Engineer: The target is Cro, a DNA-binding transcriptional regulator from Rhizobacter sp. OV335, and the site is a largely helical surface with adjoining loops.

Target sequence: MRAMNYADILDHFGTQVAAAQALKINQSNLSDWKGRGSIPPLRQLELEALTAGKLKAGSECDKFRVPGHQAA

Starting nanobody: EVQLVESGGGLVQAGGSLRLSCAASGFTLRIATTTWYRQAPGKEREWVAAILPDGQTNYADSVKGRFTISRDNSKNTVYLQMNSLKPEDTAVYYCNVLFLLLGDYGDLYWGQGTQVTVSS

Structure prediction before any mutation:
């Protein structure tokens, strides 16, 4: 399953405004993601949770995995 | 110092129930998104359920109606109540805690996983 992109986000939420409202961020952040061509990894994880798994976080998000028994 | 401890897994017969716990210390789960994932051997990680800071809960279609995620802020613990378990629910279950601090920046923590085995 490929990671979500900007178009996937718009398809789910309908508009950039609706997506920004759901994430509680400015529309300019989404515009930046569109221009950059990628969604930040932690935002992909947030969107996966917000959309009940309908938008999938990509494999690059696995690089942030840390086992829970490790001290900080 | 951040610690995240999962518990509650085990062996159960089909139709049975288990309650998983994800207990945190060193930070508060109230301001984080807590997500349960599961992964069976040889399969991709599957998103299962999440509870957001405002208390909104979301579930994968495959578990909706059977699993319930909840948060007890006084114990700084998130639970996954799993009812009507099926053999296909067999997996290692991981809790994942996400903080977003500065727009796209934040912290991400994973538990070690707890095995759930459902026999037919």
């Amino acid at each position: 399953m490929r990671a979500m992109n900007y178009a996937d986000i718009l398809d789910h939420f309908g508009t950039q405004v609706a997506a920004a409202q759901a994430l509680k961020i400015n529309q300019s952040n989404l515009s930046d993601w569109k221009g950059r061509g990628s969604i930040p990894p932690l935002r992909q994880l947030e969107l996966e949770a917000l959309t009940a798994g309908k938008l999938k976080a990509g494999s690059e998000c696995d690089k942030f995995r840390v086992p829970g028994h490790q001290a900080a | 110092e951040v610690q995240l401890v999962e518990s509650g897994g085990g062996l159960v017969q089909a139709g049975g129930s288990l309650r998983l716990s994800c207990a945190a210390s060193g930070f508060t789960l109230r301001i984080a998104t807590t997500t349960w994932y599961r992964q069976a051997p040889g399969k991709e990680r599957e998103w299962v359920a999440a509870i957001l800071p405002d208390g909104q809960t979301n579930y994968a279609d495959s578990v909706k109606g059977r699993f319930t995620i909840s948060r007890d802020n006084s114990k700084n613990t998130v639970y996954l109540q799993m009812n009507s378990l099926k053999p296909e629910d067999t997996a290692v279950y991981y809790c994942n805690v996400l903080f977003l601090l500065l727009g796209d920046y934040g912290d991400l923590y994973w538990g070690q996983g707890t095995q759930v085995t459902v026999s037919s």

How do they meet?

Analyst: All structures and binding outcomes here are computed predictions, with nothing measured experimentally. Numbering is sequential along each chain. In the nanobody's CDR3, leucines cover target Leu42 and Leu45, and Asp104 pairs with target Arg36 and Arg43. CDR2 meets target Ala49 and Leu50, while framework Tyr37 and Trp47 lie against target Glu48. This design is our reference until a candidate outperforms it.

Engineer: What happens with Leu52Tyr + Asp104Gln?

Analyst: Predicted binding is far weaker. Binder Leu52 originally rests on target Leu50, and glutamine cannot reproduce Asp104's salt bridges. The candidate has no reliable placement, so neither mutation can be singled out.

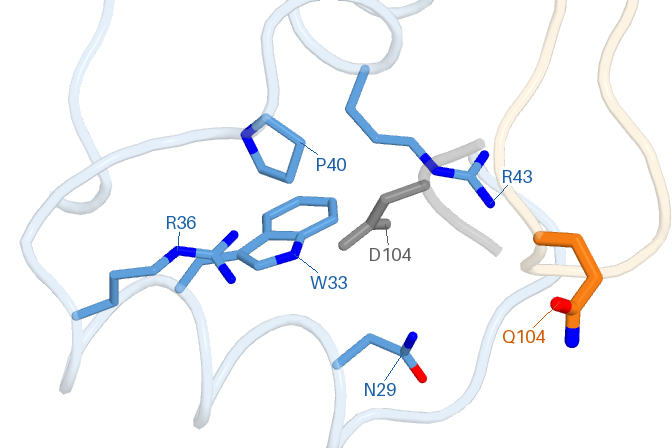
Asp104Gln overlaid on the reference pose near target Arg36 and Arg43, with the old side chain gray, the new one orange and target residues blue. Throughout, dashed lines are the polar contacts of just the one model drawn; some don't hold up in repeat predictions, and the text doesn't count them.

Engineer: And Asn58Tyr + Tyr59Leu + Tyr109Ile?

Analyst: It underperforms in silico. Binder Tyr58 still meets target Ala52 but lacks asparagine's hydrogen bonds to the backbone of target Ala49 and Leu50, a plausible cost. The other mutated positions make little contact, and binder Lys64 now approaches the similarly charged target Lys54.

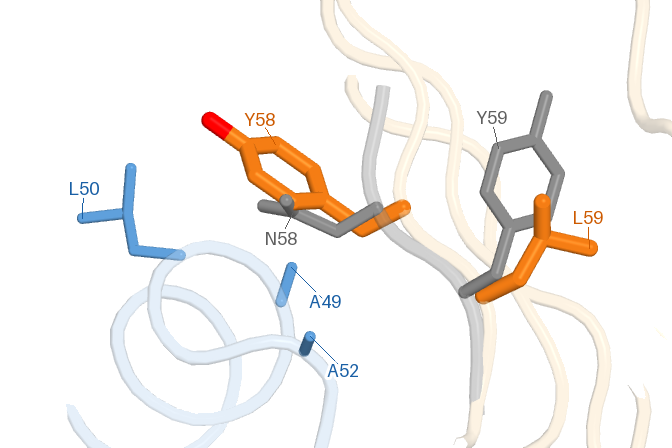
Asn58Tyr + Tyr59Leu beside target Ala49, Leu50 and Ala52.

Engineer: What about Thr35Met + Gly106His?

Analyst: Predicted binding is reduced. The larger side chains make fuller contact with target Ala49 and Leu42, respectively, but the nanobody shifts. Its Leu100 leaves target Leu42 and Arg43, and its Asp104 leaves target Pro40, suggesting that the added bulk displaces useful packing.

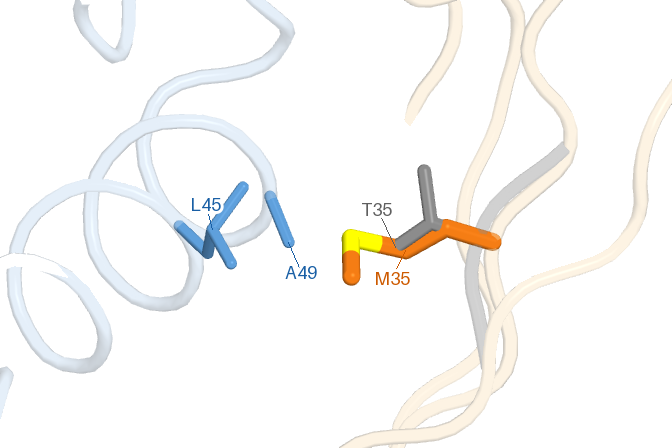
Thr35Met near target Leu45 and Ala49.

Engineer: How does Tyr105Ser + Leu108Ala fare?

Analyst: It outperforms the start in silico and becomes the reference. Binder position 105 gives up a glancing contact, and Ala108 only brushes target Leu42 and Leu45, where leucine was packed. Binder Trp110 gains a hydrogen bond to the backbone of target Cys61, so smaller side chains may let the loop settle differently.

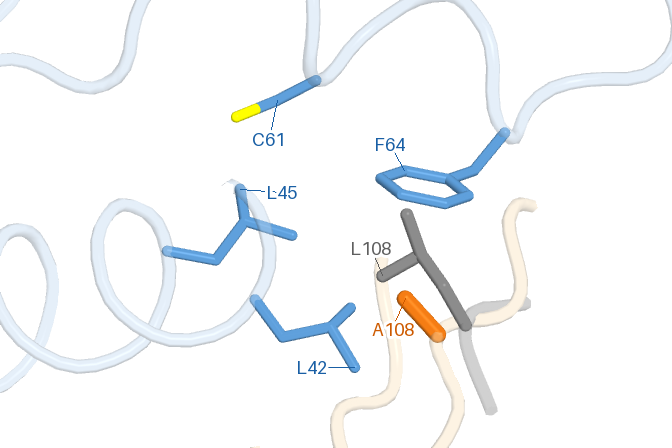
Leu108Ala with target Leu42, Leu45, Cys61 and Phe64.

Engineer: From there, Asn58Tyr + Leu101Asp?

Analyst: Predicted binding is weaker. Binder position 101 keeps its backbone hydrogen bond to target Arg43, whereas Tyr58 again forfeits the bonds to target Ala49 and Leu50. The repetition suggests that asparagine's small amide suits this exposed backbone.

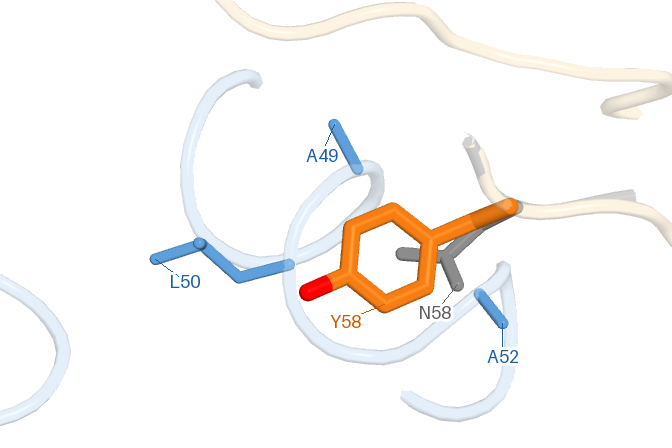
Asn58Tyr beside target Ala49, Leu50 and Ala52.

Engineer: What does Leu52Tyr + Leu102Val + Asp104Thr do?

Analyst: It is predicted to destabilize the complex greatly, and no dependable arrangement emerges. In the reference, both leucines make only light contact, while binder Asp104 hydrogen-bonds to target Trp33 and rests on Pro40. Tyr52 again arrives with a change at 104, so their effects remain entangled.

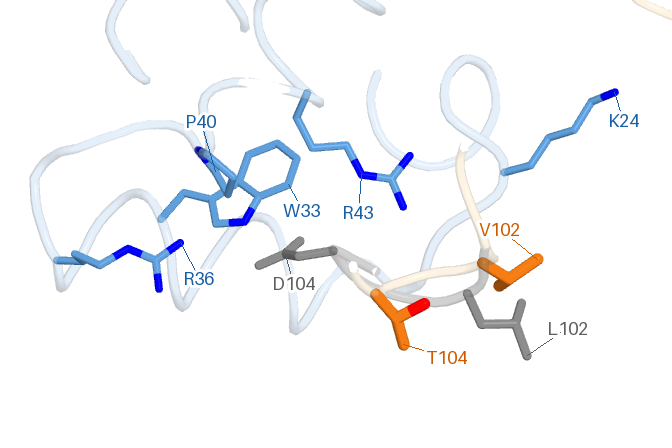
Asp104Thr + Leu102Val with target Trp33, Pro40 and Arg43.

Engineer: And Ala50Asp + Leu98Tyr + Ala108Ser?

Analyst: Predicted binding is greatly reduced, with the nanobody's position unresolved. In the reference, binder Ala50 sits against target Ala49, and binder Leu98 against target Leu42, Leu45 and Glu46. Each mutation adds polarity near a mostly nonpolar patch, where shedding water could be costly.

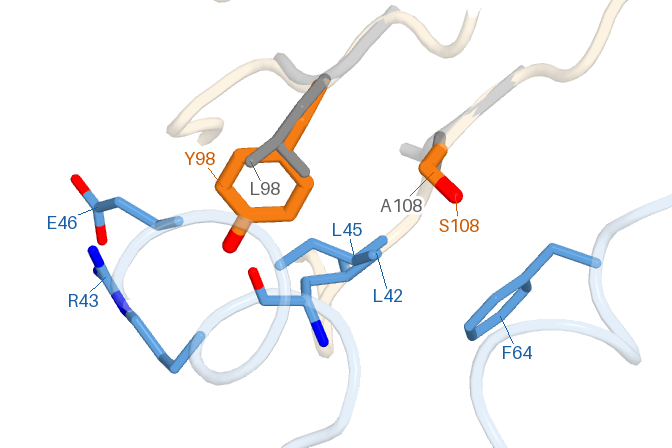
Leu98Tyr + Ala108Ser overlaid on the reference pose near target Leu42, Leu45, Glu46 and Phe64.

Engineer: What about Leu52Met + Asp107Asn?

Analyst: Predicted binding is essentially unchanged, so the reference stays. Binder position 52 skims target Ala49 before and after, and position 107 remains at the fringe near target Leu42. Such light contacts apparently tolerate conservative swaps.

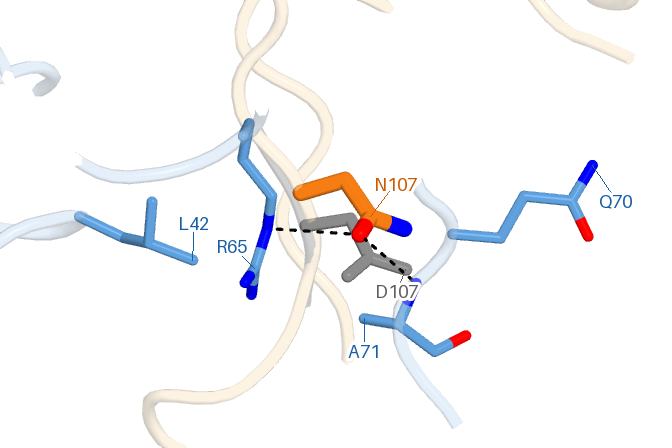
Asp107Asn near target Leu42, Gln70 and Ala71.

Engineer: How about Thr33Ile + Leu100Phe + Asp107Tyr?

Analyst: Predicted binding is stronger, and this candidate becomes the reference. Binder Ile33 now packs against target Glu46, Phe100 covers target Leu42, Arg43 and Glu46 as leucine did, and Tyr107 stays peripheral. Binder Glu44 also reaches target Met1. Larger nonpolar groups may suit the carbon stems of arginine and glutamate, though no single mutation can take the credit.

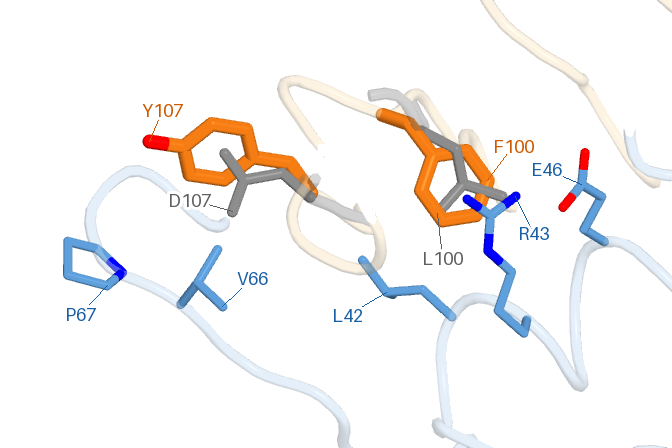
Leu100Phe + Asp107Tyr with target Leu42, Arg43 and Glu46.

Engineer: What comes of Leu98Tyr + Asp104Ser + Tyr109Leu?

Analyst: It underperforms by a wide margin in silico. Binder Tyr98 retains leucine's contacts and even hydrogen-bonds to the backbone of target Leu45 and Glu46. However, target Arg43 loses its salt bridge to binder Asp104 and its hydrogen bond to binder Gly103, and position 109 leaves target Gly68 and His69. New hydrogen bonds do not guarantee a predicted gain.

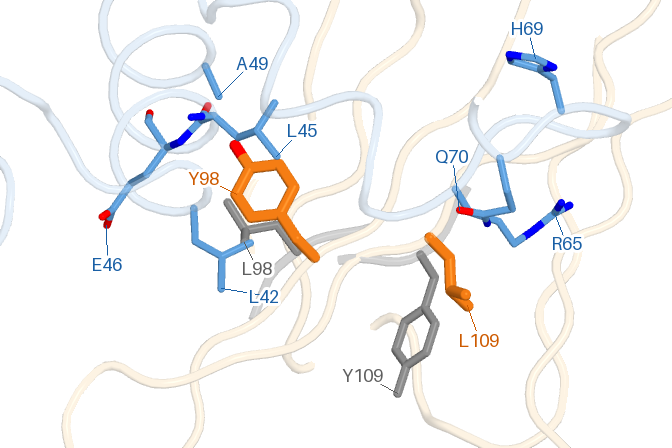
Leu98Tyr + Tyr109Leu with target Leu42, Leu45, Glu46 and His69.

Engineer: And Tyr59His + Phe100Tyr + Gly106Tyr?

Analyst: These mutations are predicted to destabilize the complex. Binder Tyr106 engages target Leu42 and Glu46, but Tyr100 loses phenylalanine's packing, and binder Ile33, Leu98 and Gly103 also lose contacts. Position 59 remains marginal. The new tyrosines may compete for the same surface.

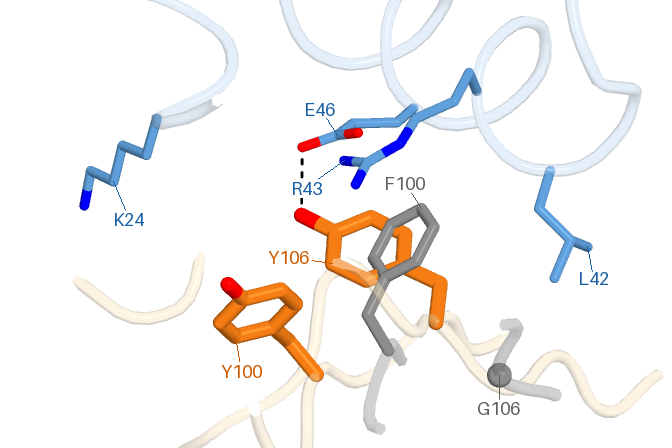
Gly106Tyr + Phe100Tyr near target Leu42, Arg43 and Glu46.

Engineer: How does Asn96Tyr + Tyr109Thr do?

Analyst: Predicted binding is much weaker. Binder Tyr96 presses on target Leu45, which asparagine only grazes, while Thr109 gives up packing on target Gly68 and His69. Framework Glu44 and Arg45 lose hydrogen bonds to target Met1 and Ala57, so the ring at 96 may wedge that side open.

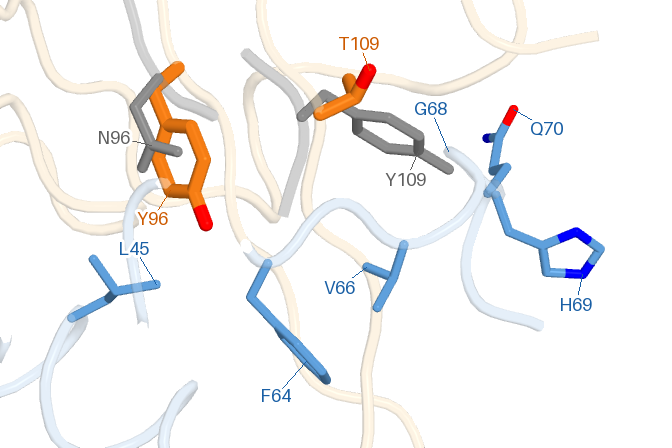
Tyr109Thr + Asn96Tyr with target Leu45, Gly68 and His69.

Engineer: What about Leu98Glu + Phe100Trp?

Analyst: The candidate underperforms severely in silico and yields no trustworthy pose. Both original residues lie against target Leu42 and Glu46. Glutamate could bury a negative charge beside another, and tryptophan might be too large.

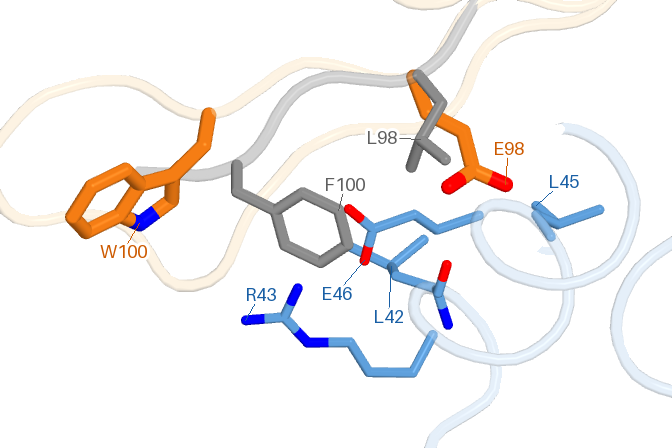
Phe100Trp + Leu98Glu overlaid on the reference pose near target Leu42, Arg43, Leu45 and Glu46.

Engineer: And Asp104Ile + Tyr109Leu?

Analyst: Predicted binding is about unchanged, and the reference stays. The bonds from binder Asp104 and Gly103 to target Arg43 disappear, as does packing on target Pro40, Gly68 and His69, so the contacts don't explain this tolerance. By comparison, Leu98Tyr becomes the likelier liability in Leu98Tyr + Asp104Ser + Tyr109Leu, although the residue at 104 differs too.

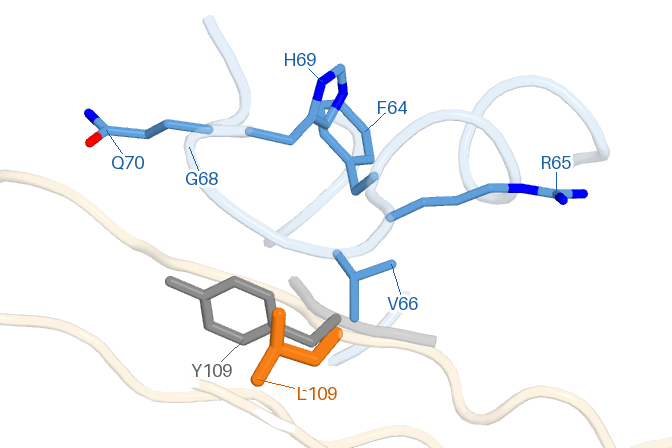
Tyr109Leu near target Val66, Gly68 and His69.

Engineer: What does Tyr59Phe + Ala108Pro give?

Analyst: Predicted binding is reduced. Binder position 59 still just grazes target Ala52, while Pro108 packs more fully than alanine on target Leu42 and Phe64. The added contact doesn't account for the decline, but proline may restrict the loop's backbone unfavorably.

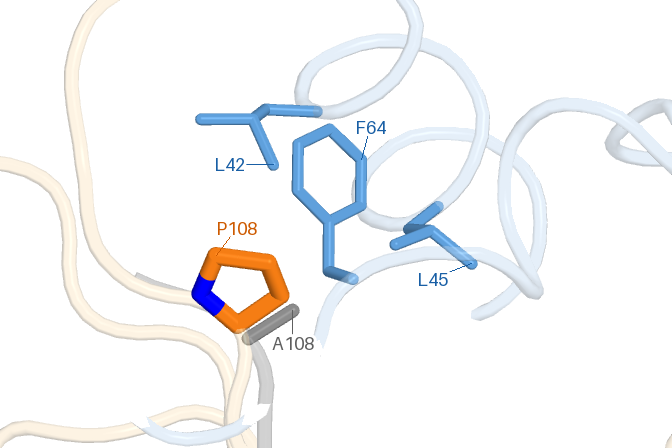
Ala108Pro with target Leu42, Leu45 and Phe64.

Engineer: How about Ala32Arg + Leu52Phe?

Analyst: Predicted binding is improved, making this the reference. Binder Phe52 lies against target Ala49 and Leu50, where leucine made scant contact. Arg32 has no lasting contact, and binder Ile33 and Leu98 lose some packing while Asp104 gains some. The ring at 52 plausibly helps, though it is not isolated. The earlier Tyr52 candidates may therefore have suffered from the hydroxyl or their accompanying mutations more than from ring size.

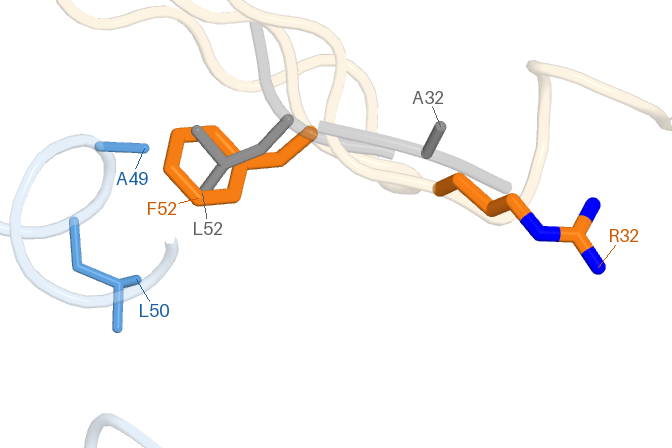
Leu52Phe + Ala32Arg with target Ala49 and Leu50.

Engineer: Which design is best overall?

Analyst: This reference, carrying Ala32Arg + Thr33Ile + Leu52Phe + Leu100Phe + Tyr105Ser + Asp107Tyr + Leu108Ala. It far outperforms the start in silico, and its interface is modelled with confidence.

Final sequence: EVQLVESGGGLVQAGGSLRLSCAASGFTLRIRITTWYRQAPGKEREWVAAIFPDGQTNYADSVKGRFTISRDNSKNTVYLQMNSLKPEDTAVYYCNVLFFLLGDSGYAYWGQGTQVTVSS

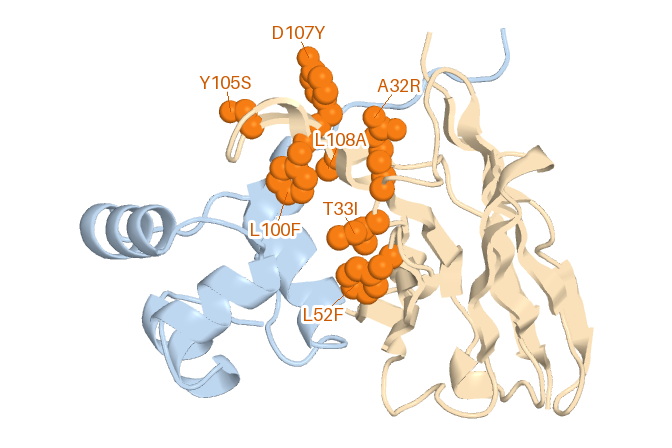
The whole final complex, with the target pale blue, the binder pale orange and side chains that differ from the start as orange spheres.

Engineer: So what does this target want from a binder?

Analyst: The predictions favor nonpolar cover for the target helix from Leu42 to Leu50, supplied by binder Leu98, Phe100, Phe52 and a small Ala50. They also favor binder Asn58 for hydrogen bonds to the target backbone, and alanine at 108, which arrived together with Ser105.

The framework contributes too, although these positions are never varied: Tyr37 hydrogen-bonds to target Glu48, Trp47 and Trp110 provide aromatic packing, and Arg45 and Asp61 pair with target Asp62 and Lys54. Binder Asp104 engages target Trp33 and Arg43, but appears replaceable in at least one setting.

Since the mutations come in groups, the cautions are inferences. The predictions disfavor charged or polar groups at binder positions 50 and 98, tyrosine at 52, 58, 96 or 100, added bulk at 35 or 106, and proline at 108.